# Side-chain replacements in an antibody Fv against a MoaD/ThiS family protein

Target, a bacterial MoaD/ThiS family protein (residues unprefixed): MISDHSPLGFLQTLRGKIAMKIEIEFIGFPVIYDLFPEGRHPYSFPGNSIPQLVEDLIVRYGQRLEEALRETGTKRMDPTILVRINGKFISKEEIAGWELGEGDQLTFLKLLAGG

Starting Fv (heavy chain H: and light chain L:, each numbered sequentially): VH: QVQLTESGPGLVAPSQSLSITCTVSGFSRTLFIIHWVRQPPGKGLEWLVVIIEDDFKIYNSALKSRLSISKDNSKSQVFLKMNSLQTDDTAMYYCARMHYPDYWGQGTTLTVSS VL: DIELTQSPATLSVTPGDSVSLSCRASQSVNNYLHWYQQKSHESPRLLIKYAKYLESGIPSRFSGSGSGTDFTLSINSVETEDFGMYFCQQVRDMPYTFGGGTKLEIK

Predicted complex (target, then binder):
Amino acid sequence: MISDHSPLGFLQTLRGKIAMKIEIEFIGFPVIYDLFPEGRHPYSFPGNSIPQLVEDLIVRYGQRLEEALRETGTKRMDPTILVRINGKFISKEEIAGWELGEGDQLTFLKLLAGG
Amino acid sequence: QVQLTESGPGLVAPSQSLSITCTVSGFSRTLFIIHWVRQPPGKGLEWLVVIIEDDFKIYNSALKSRLSISKDNSKSQVFLKMNSLQTDDTAMYYCARMHYPDYWGQGTTLTVSS
Amino acid sequence: DIELTQSPATLSVTPGDSVSLSCRASQSVNNYLHWYQQKSHESPRLLIKYAKYLESGIPSRFSGSGSGTDFTLSINSVETEDFGMYFCQQVRDMPYTFGGGTKLEIK
Repeated sequence: MISDHSPLGFLQTLRGKIAMKIEIEFIGFPVIYDLFPEGRHPYSFPGNSIPQLVEDLIVRYGQRLEEALRETGTKRMDPTILVRINGKFISKEEIAGWELGEGDQLTFLKLLAGG
Repeated sequence: QVQLTESGPGLVAPSQSLSITCTVSGFSRTLFIIHWVRQPPGKGLEWLVVIIEDDFKIYNSALKSRLSISKDNSKSQVFLKMNSLQTDDTAMYYCARMHYPDYWGQGTTLTVSS
Repeated sequence: DIELTQSPATLSVTPGDSVSLSCRASQSVNNYLHWYQQKSHESPRLLIKYAKYLESGIPSRFSGSGSGTDFTLSINSVETEDFGMYFCQQVRDMPYTFGGGTKLEIK
């Protein structure tokens, strides 16, 4: 469990970075709805990239997040996931290099929920 | 309860244009992702297009030159248009919400005939 | 476009038989493969998602298997309500193509 409410000093010793504070939303991910109900959720993680966000989510929430976010058998994000940042979809080619900013609103979206 | 209902012209002459409407009731704003699928008589299903809540649209590339999709959020309606109709466009046309859980309309038949 | 080939085109069976329906993809779709049932005069109904996960409300006699290019839908002890068309759909890459279908009919 990594929901520890440690002081900022403790967070600063995690990889030597101050935590990035954003809002995240999941649309089309019913298997994690109990963890991330409908709507935007405040989220803090060390780093500033989408791959770092995904890694932090998987480390913090375990196999269900890994299965939701990663392509089976790889460490890459599921290629069927669309990413929206501040109301605008970004291309799959842009995801790995995208630099997140404080207060960004990020949505992970699947077009077919697999029914 | 979510329901989808298609409505269209039924019979259209070749070379004319189709406009069909999907009316969505019971819709949640976060689930406004509507797909169109067609099925020629006695044949399989063909995925056509999806429209997403922010009017973002993705077309089947084979049909993109003849298709357009739009929506009216105030009426909870999605509109599919297809130009240059030919007899092989004769099919049942479905709108569907494939975003937990699946909902399909009953379909509307288009016949393209002289 | 990813092409899905379903076989056989028609299966004629007696209620109580167990059957397997095949879907082959022209390239790997990993596990991004769904199965639908369509009864006469009805809209399609989702049965199996992501190759093997049974949709809520679908009887446990239905199951799915496979990954990559080769997929199977199995029906253990076919019931009279199971007769109709079965389609696979790949959801890996757009366009989200469907297979041509397998008709399950009473012998």

All structures and effects on binding were computed, and none was measured by experiment.

1. Following replacement of H:isoleucine 33 with leucine, the complex showed essentially unchanged predicted binding. H:Ile33, in CDR-H1, had packed against target Leu109, whereas the leucine only grazed Lys110. L:Tyr96 gained a contact with Leu111, which may have offset the loss. The starting design remained the template.

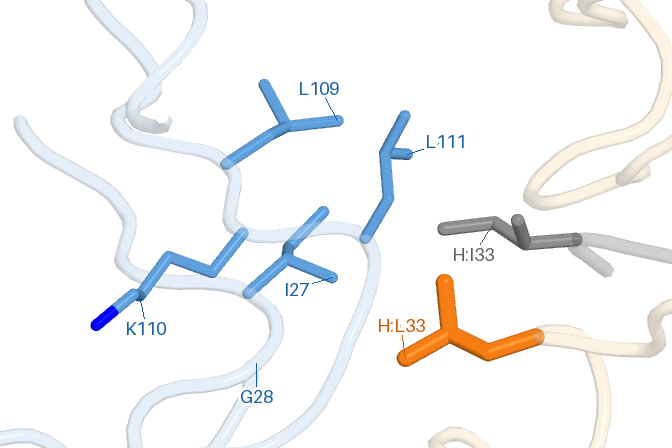
H:isoleucine 33 to leucine near target Leu109, Lys110 and Leu111, with the old side chain gray, the new one orange and target residues blue. Only one of the repeated predictions is pictured each time, with dashes for its possible hydrogen bonds; the text goes by what most predictions agree on, which may be fewer bonds.

2. H:leucine 31 to isoleucine with L:tyrosine 96 to tryptophan gave what was predicted to be a better binder than the template. Neither residue at H:31 held a steady target contact. In CDR-L3, L:Tyr96 had packed against Leu112 alone, while tryptophan reached both Leu111 and Leu112. Its larger ring plausibly covered these hydrophobic side chains more fully, although the two replacements were not separated. This mutant became the template.

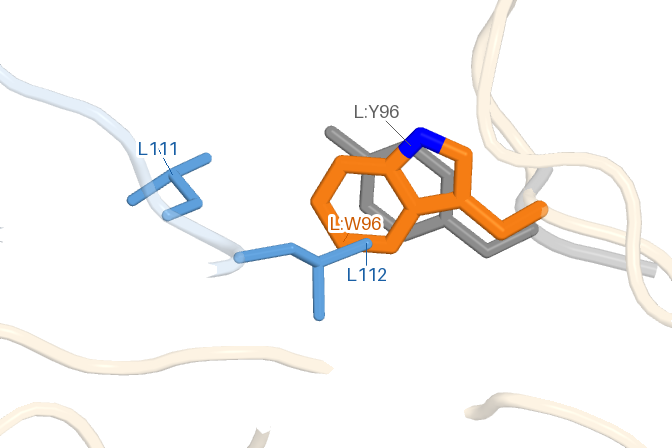
L:tyrosine 96 to tryptophan beside target Leu111 and Leu112.

3. L:arginine 92 to tyrosine was predicted to weaken binding. The CDR-L3 arginine had formed a salt bridge with Glu71 and packed against Pro79, and the neutral tyrosine kept only the packing. Hydrogen bonds from L:Asn31 to Thr72 and from L:Tyr50 to Lys110 also disappeared, suggesting a disturbance that extended beyond the charge pair. The template was retained.

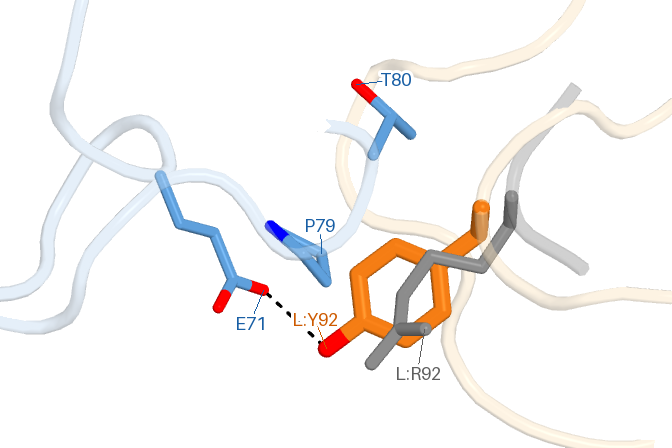
L:arginine 92 to tyrosine near target Glu71, Pro79 and Thr80.

4. The mutant combining L:tyrosine 32 to leucine and L:arginine 92 to serine was expected to bind far less strongly, and it could not be placed reliably on the target. In the template, L:Tyr32 of CDR-L1 lay against Glu71, Asp78, Pro79 and Thr80 and hydrogen-bonded to Asp78. Leucine has neither its ring nor its hydroxyl, and serine lacks the reach and charge of arginine. Two supports on the same target surface were thus removed together, and neither replacement was kept.

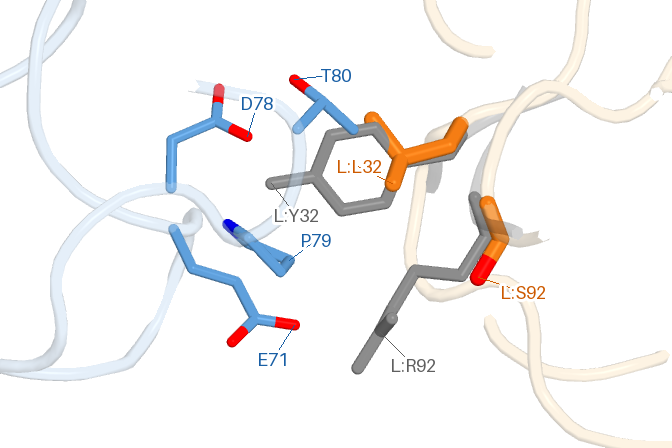
L:tyrosine 32 to leucine and L:arginine 92 to serine, overlaid on the template pose near target Glu71, Asp78, Pro79 and Thr80.

5. Scoring L:tyrosine 32 to asparagine with L:lysine 49 to glycine suggested much poorer predicted binding. The short asparagine only brushed Asp78 and Thr80, without the tyrosine's packing or hydrogen bond. Framework position L:49 made marginal contact with the target's terminal glycines both before and after. The hydrogen bonds of L:Asn31 and L:Tyr50 were lost, as was H:Val50 packing against Leu111. Polarity alone apparently could not substitute for the ring, though the glycine may have contributed. The template was unchanged.

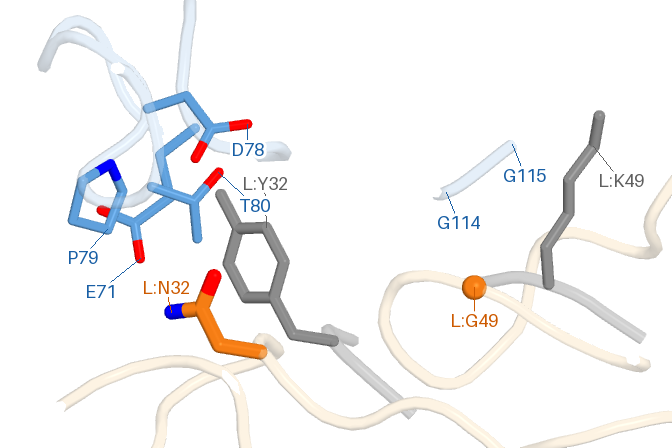
L:tyrosine 32 to asparagine and L:lysine 49 to glycine, with target Glu71, Asp78, Pro79, Thr80, Gly114 and Gly115.

6. The mutant carrying H:isoleucine 33 to valine and L:tryptophan 96 to phenylalanine behaved as a compromised binder in the model. H:Ile33 had packed against Leu111 in this template, and valine, one carbon smaller, scarcely reached it. Phenylalanine still met Leu111 and Leu112, but with a smaller ring. Either change could have thinned the hydrophobic cover of these leucines, and both were discarded.

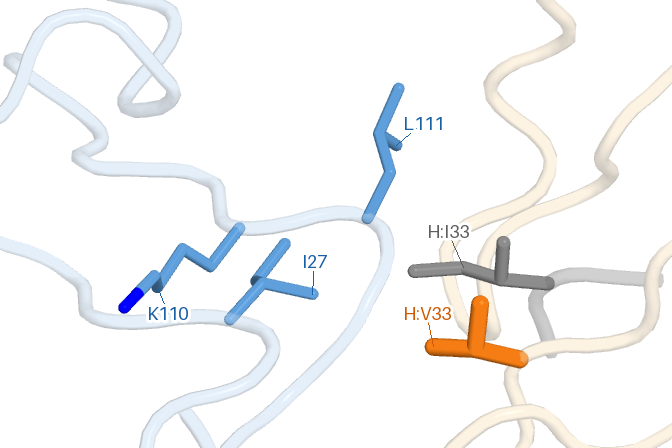
H:isoleucine 33 to valine near target Ile27, Lys110 and Leu111.

7. Following H:isoleucine 58 to leucine and L:tyrosine 32 to phenylalanine, predicted binding was severely impaired, with no dependable binding mode. H:Ile58, in CDR-H2, had been only in slight contact with Leu111. Phenylalanine preserves the ring at L:32 but lacks the hydroxyl that can donate a hydrogen bond to Asp78. That bond was the more obvious suspect, although an effect at H:58 could not be excluded. The template was retained.

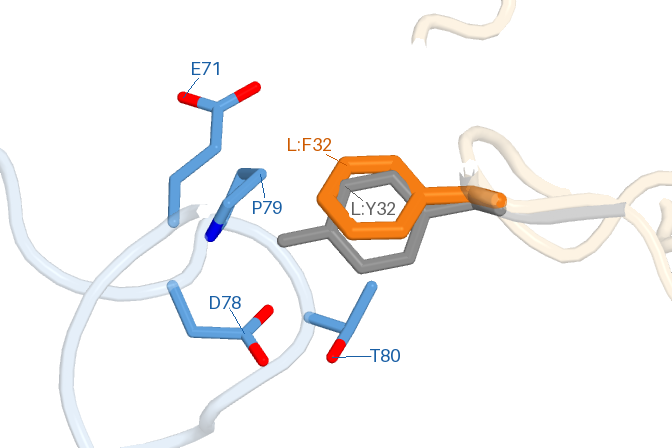
L:tyrosine 32 to phenylalanine, overlaid on the template pose near target Glu71, Asp78, Pro79 and Thr80.

8. L:asparagine 31 to serine with L:tryptophan 96 to tyrosine gave what was computed to be a far poorer binder than the template. L:Asn31, in CDR-L1, had hydrogen-bonded to Thr72, whereas the shorter serine found no lasting partner. Tyrosine still contacted both leucines, but H:Ile33 lost its packing against Leu111 and L:Arg92 its salt bridge with Glu71. The result was consistent with a preference for tryptophan at L:96 without isolating it. Neither replacement was kept.

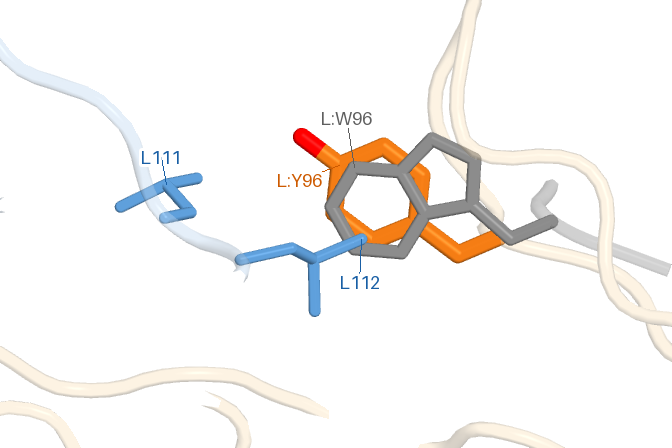
L:tryptophan 96 to tyrosine beside target Leu111 and Leu112.

9. H:isoleucine 52 to phenylalanine with L:asparagine 31 to aspartate was predicted to weaken binding greatly, and the model did not settle on a complex. H:Ile52, in CDR-H2, had packed against Leu109 and Leu111, where a rigid ring may have fitted poorly. Aspartate removed the amide of the residue bonded to Thr72 and brought negative charge toward a surface bearing Glu71 and Asp78. Either could have been responsible, and the template stood.

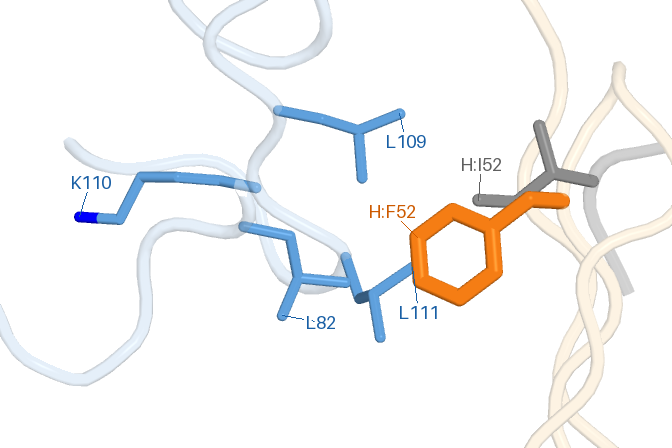
H:isoleucine 52 to phenylalanine, overlaid on the template pose near target Leu82, Leu109, Lys110 and Leu111.

10. The mutant combining L:valine 91 to glycine and L:methionine 94 to proline was predicted to bind more strongly. The contacts did not explain this. L:Val91 had packed against Leu112, whereas glycine only skirted Thr80 and Leu112. Proline gave up the methionine's faint contact with Leu111, and L:Tyr32 no longer packed against Glu71. Glycine permits unusual backbone angles and proline restricts them, so the pair may have favored a more suitable CDR-L3 shape. This mutant became the template.

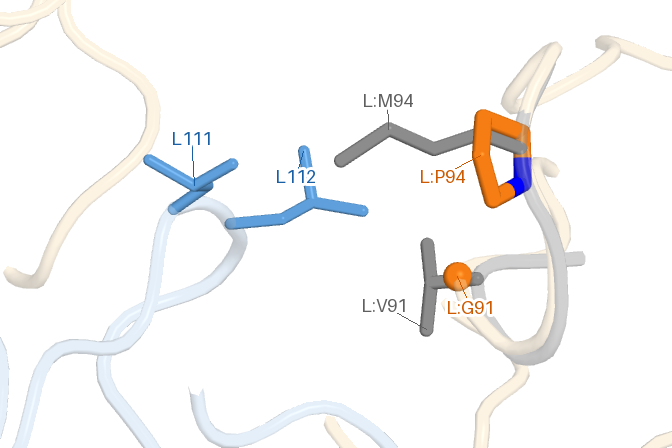
L:valine 91 to glycine and L:methionine 94 to proline near target Leu111 and Leu112.

11. Scoring L:arginine 92 to glutamine suggested much poorer modelled binding, and no credible placement emerged. In the new template the arginine packed against Pro79 and lay near the similarly charged target Lys92, without its earlier salt bridge. Removing the charge might therefore have seemed harmless. The result implied that the arginine's length, or its general attraction to the acidic surface nearby, still mattered. The arginine was retained.

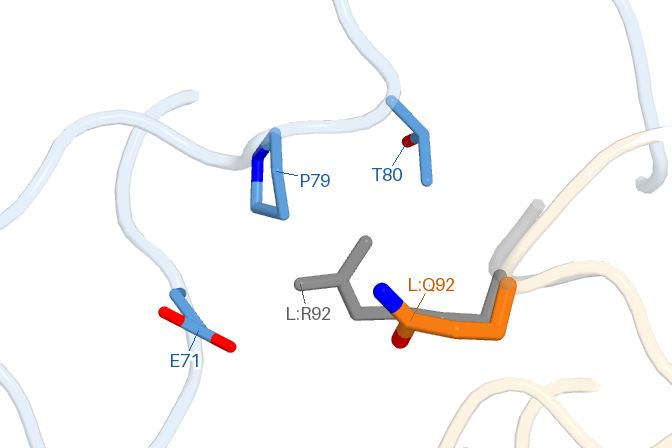
L:arginine 92 to glutamine, overlaid on the template pose near target Glu71, Pro79 and Thr80.

12. The mutant carrying H:histidine 35 to arginine and H:phenylalanine 56 to serine behaved as a severely compromised binder in the model. H:His35, in CDR-H1, had hydrogen-bonded to the Leu111 backbone and packed against Leu111 and Leu112, whereas arginine merely grazed Leu112. Serine lost the CDR-H2 phenylalanine's packing against Leu82 and Phe89.

The Fv shifted, breaking the backbone hydrogen bond from H:Thr30 to Glu38. H:Met98 stopped packing against Leu112, and its backbone bond moved from Ala113 to Leu112. New contacts of H:Ile31 with Arg84 and H:Ile52 with Leu82 apparently did not compensate. Both replacements put more polar groups at largely hydrophobic sites, and neither was kept.

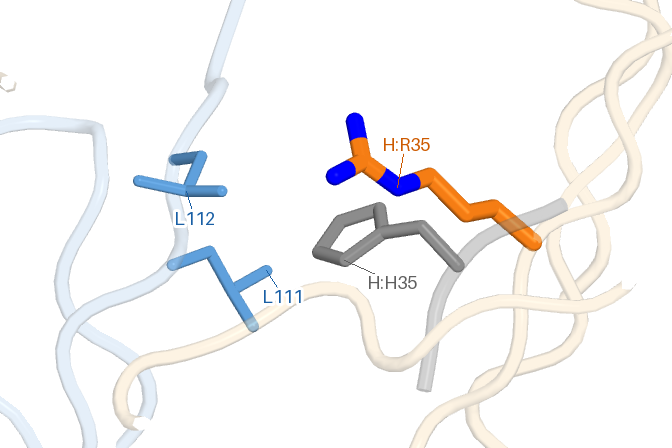
H:histidine 35 to arginine beside target Leu111 and Leu112.

13. Following H:isoleucine 52 to tyrosine and L:arginine 92 to isoleucine, predicted binding was greatly impaired and the Fv's position became uncertain. H:Ile52 had packed among Phe89, Leu109 and Leu111, a nonpolar site that may not accommodate a larger ring and its hydroxyl. Because arginine had already proved hard to replace at L:92, the loss could not be assigned to H:52. The template was unchanged.

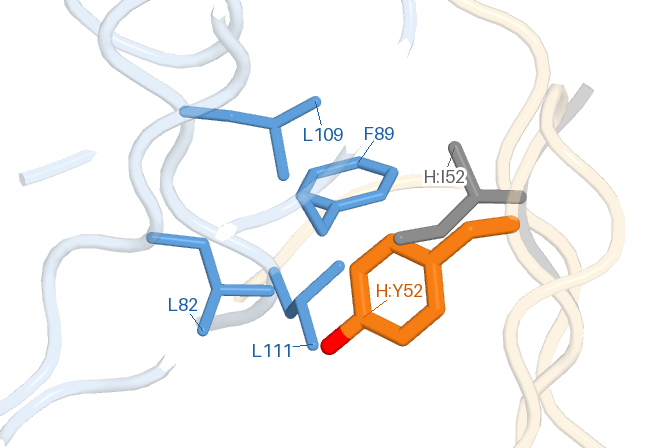
H:isoleucine 52 to tyrosine, overlaid on the template pose near target Leu82, Phe89, Leu109 and Leu111.

14. L:asparagine 30 to arginine gave what was predicted to be a far poorer binder than the template, with no well-defined complex. The CDR-L1 asparagine had hydrogen-bonded to Glu71. Although arginine is complementary in charge to glutamate, this single replacement suggested that a short side chain with the appropriate geometry mattered more here. The asparagine was retained.

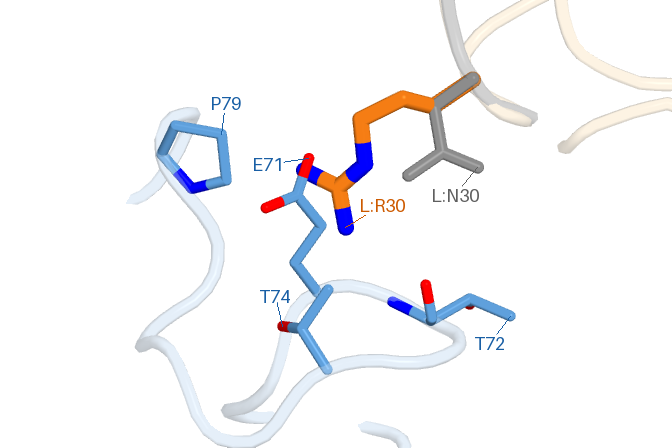
L:asparagine 30 to arginine, overlaid on the template pose near target Glu71, Thr72, Thr74 and Pro79.

15. H:isoleucine 52 to arginine with L:asparagine 30 to glutamine was predicted to weaken binding sharply, leaving no reliable pose. Arginine introduced a charge where isoleucine had met Phe89, Leu109 and Leu111. Glutamine preserved the amide at L:30 but extended it by one carbon, possibly misaligning the bond to Glu71. The effects were not separable, and both replacements were discarded.

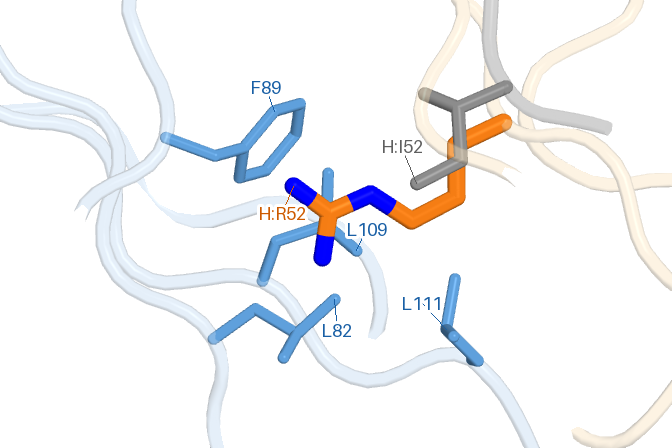
H:isoleucine 52 to arginine, overlaid on the template pose near target Leu82, Phe89, Leu109 and Leu111.

16. The mutant combining H:isoleucine 52 to leucine and L:glycine 91 to lysine was expected to bind far less strongly, and its placement was unresolved. Leucine retains the size and hydrophobicity of isoleucine but branches differently. Lysine added a long, charged side chain where glycine had lightly touched Thr80 and Leu112. Crowding at L:91 was plausible, so this was weak evidence against leucine itself. The template stood.

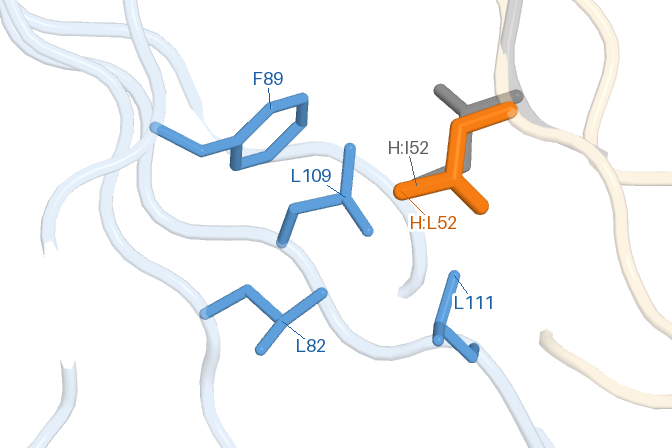
H:isoleucine 52 to leucine, overlaid on the template pose near target Leu82, Phe89, Leu109 and Leu111.

17. Scoring H:proline 101 to glycine suggested better predicted binding. Neither residue at this CDR-H3 position contacted the target consistently. However, nearby H:Met98 gained a backbone-to-backbone hydrogen bond with Gly114, and H:Arg29 formed a salt bridge with Glu38. Releasing the proline's constraint may have let the loop lie more closely along the target's C-terminal tail. The replacement was carried forward.

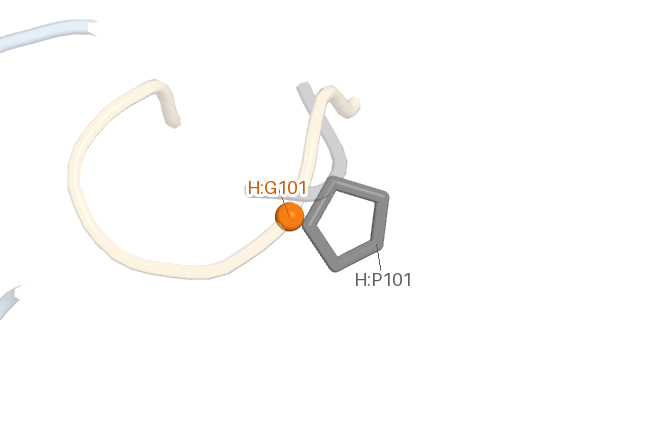
H:proline 101 to glycine, with no target residue near enough to be drawn.

This last mutant was the best design overall, with a confidently modelled interface and far better predicted binding than the starting Fv. It carried H:Ile31, H:Gly101, L:Gly91, L:Pro94 and L:Trp96.

Final design: VH: QVQLTESGPGLVAPSQSLSITCTVSGFSRTIFIIHWVRQPPGKGLEWLVVIIEDDFKIYNSALKSRLSISKDNSKSQVFLKMNSLQTDDTAMYYCARMHYGDYWGQGTTLTVSS VL: DIELTQSPATLSVTPGDSVSLSCRASQSVNNYLHWYQQKSHESPRLLIKYAKYLESGIPSRFSGSGSGTDFTLSINSVETEDFGMYFCQQGRDPPWTFGGGTKLEIK

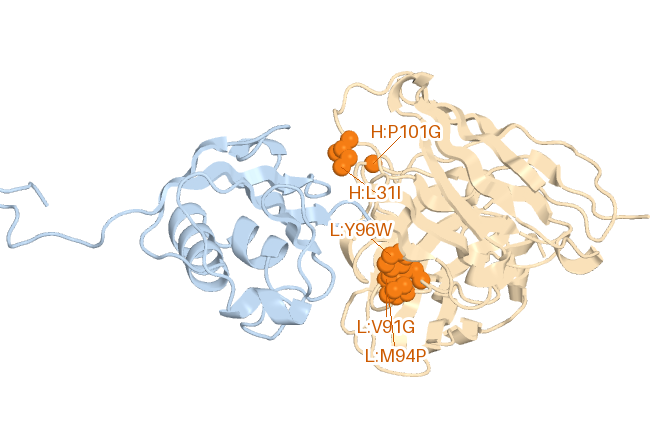
The final complex, with the target pale blue, the binder pale orange and side chains differing from the start as orange spheres.

The predictions favored hydrophobic cover of the target's C-terminal Leu111 and Leu112, supplied by a large aromatic at L:96, isoleucines at H:33 and H:52, and H:Met98. Backbone hydrogen bonds from H:His35 to Leu111 and from H:Met98 to Ala113 and Gly114 held the same tail, while H:Phe56 covered Leu82 and Phe89. Around the edges, H:Arg29 paired with Glu38, H:Glu53 with Arg84 and L:Tyr50 with Lys110, although these three binder residues were never varied.

On the surface formed by Glu71, Thr72 and Asp78 to Thr80, the predictions favored short amides at L:30 and L:31, a hydroxyl-bearing ring at L:32 and arginine at L:92. Glycine at H:101 and the pairing of L:Gly91 with L:Pro94 were also favored, probably through loop shape. The clearest changes to avoid were lengthening L:Asn30 and replacing L:Arg92. Paired replacements also argued, less directly, against altering L:Tyr32, shrinking the side chains around the two leucines, or placing bulk or charge at H:35, H:52 and L:91.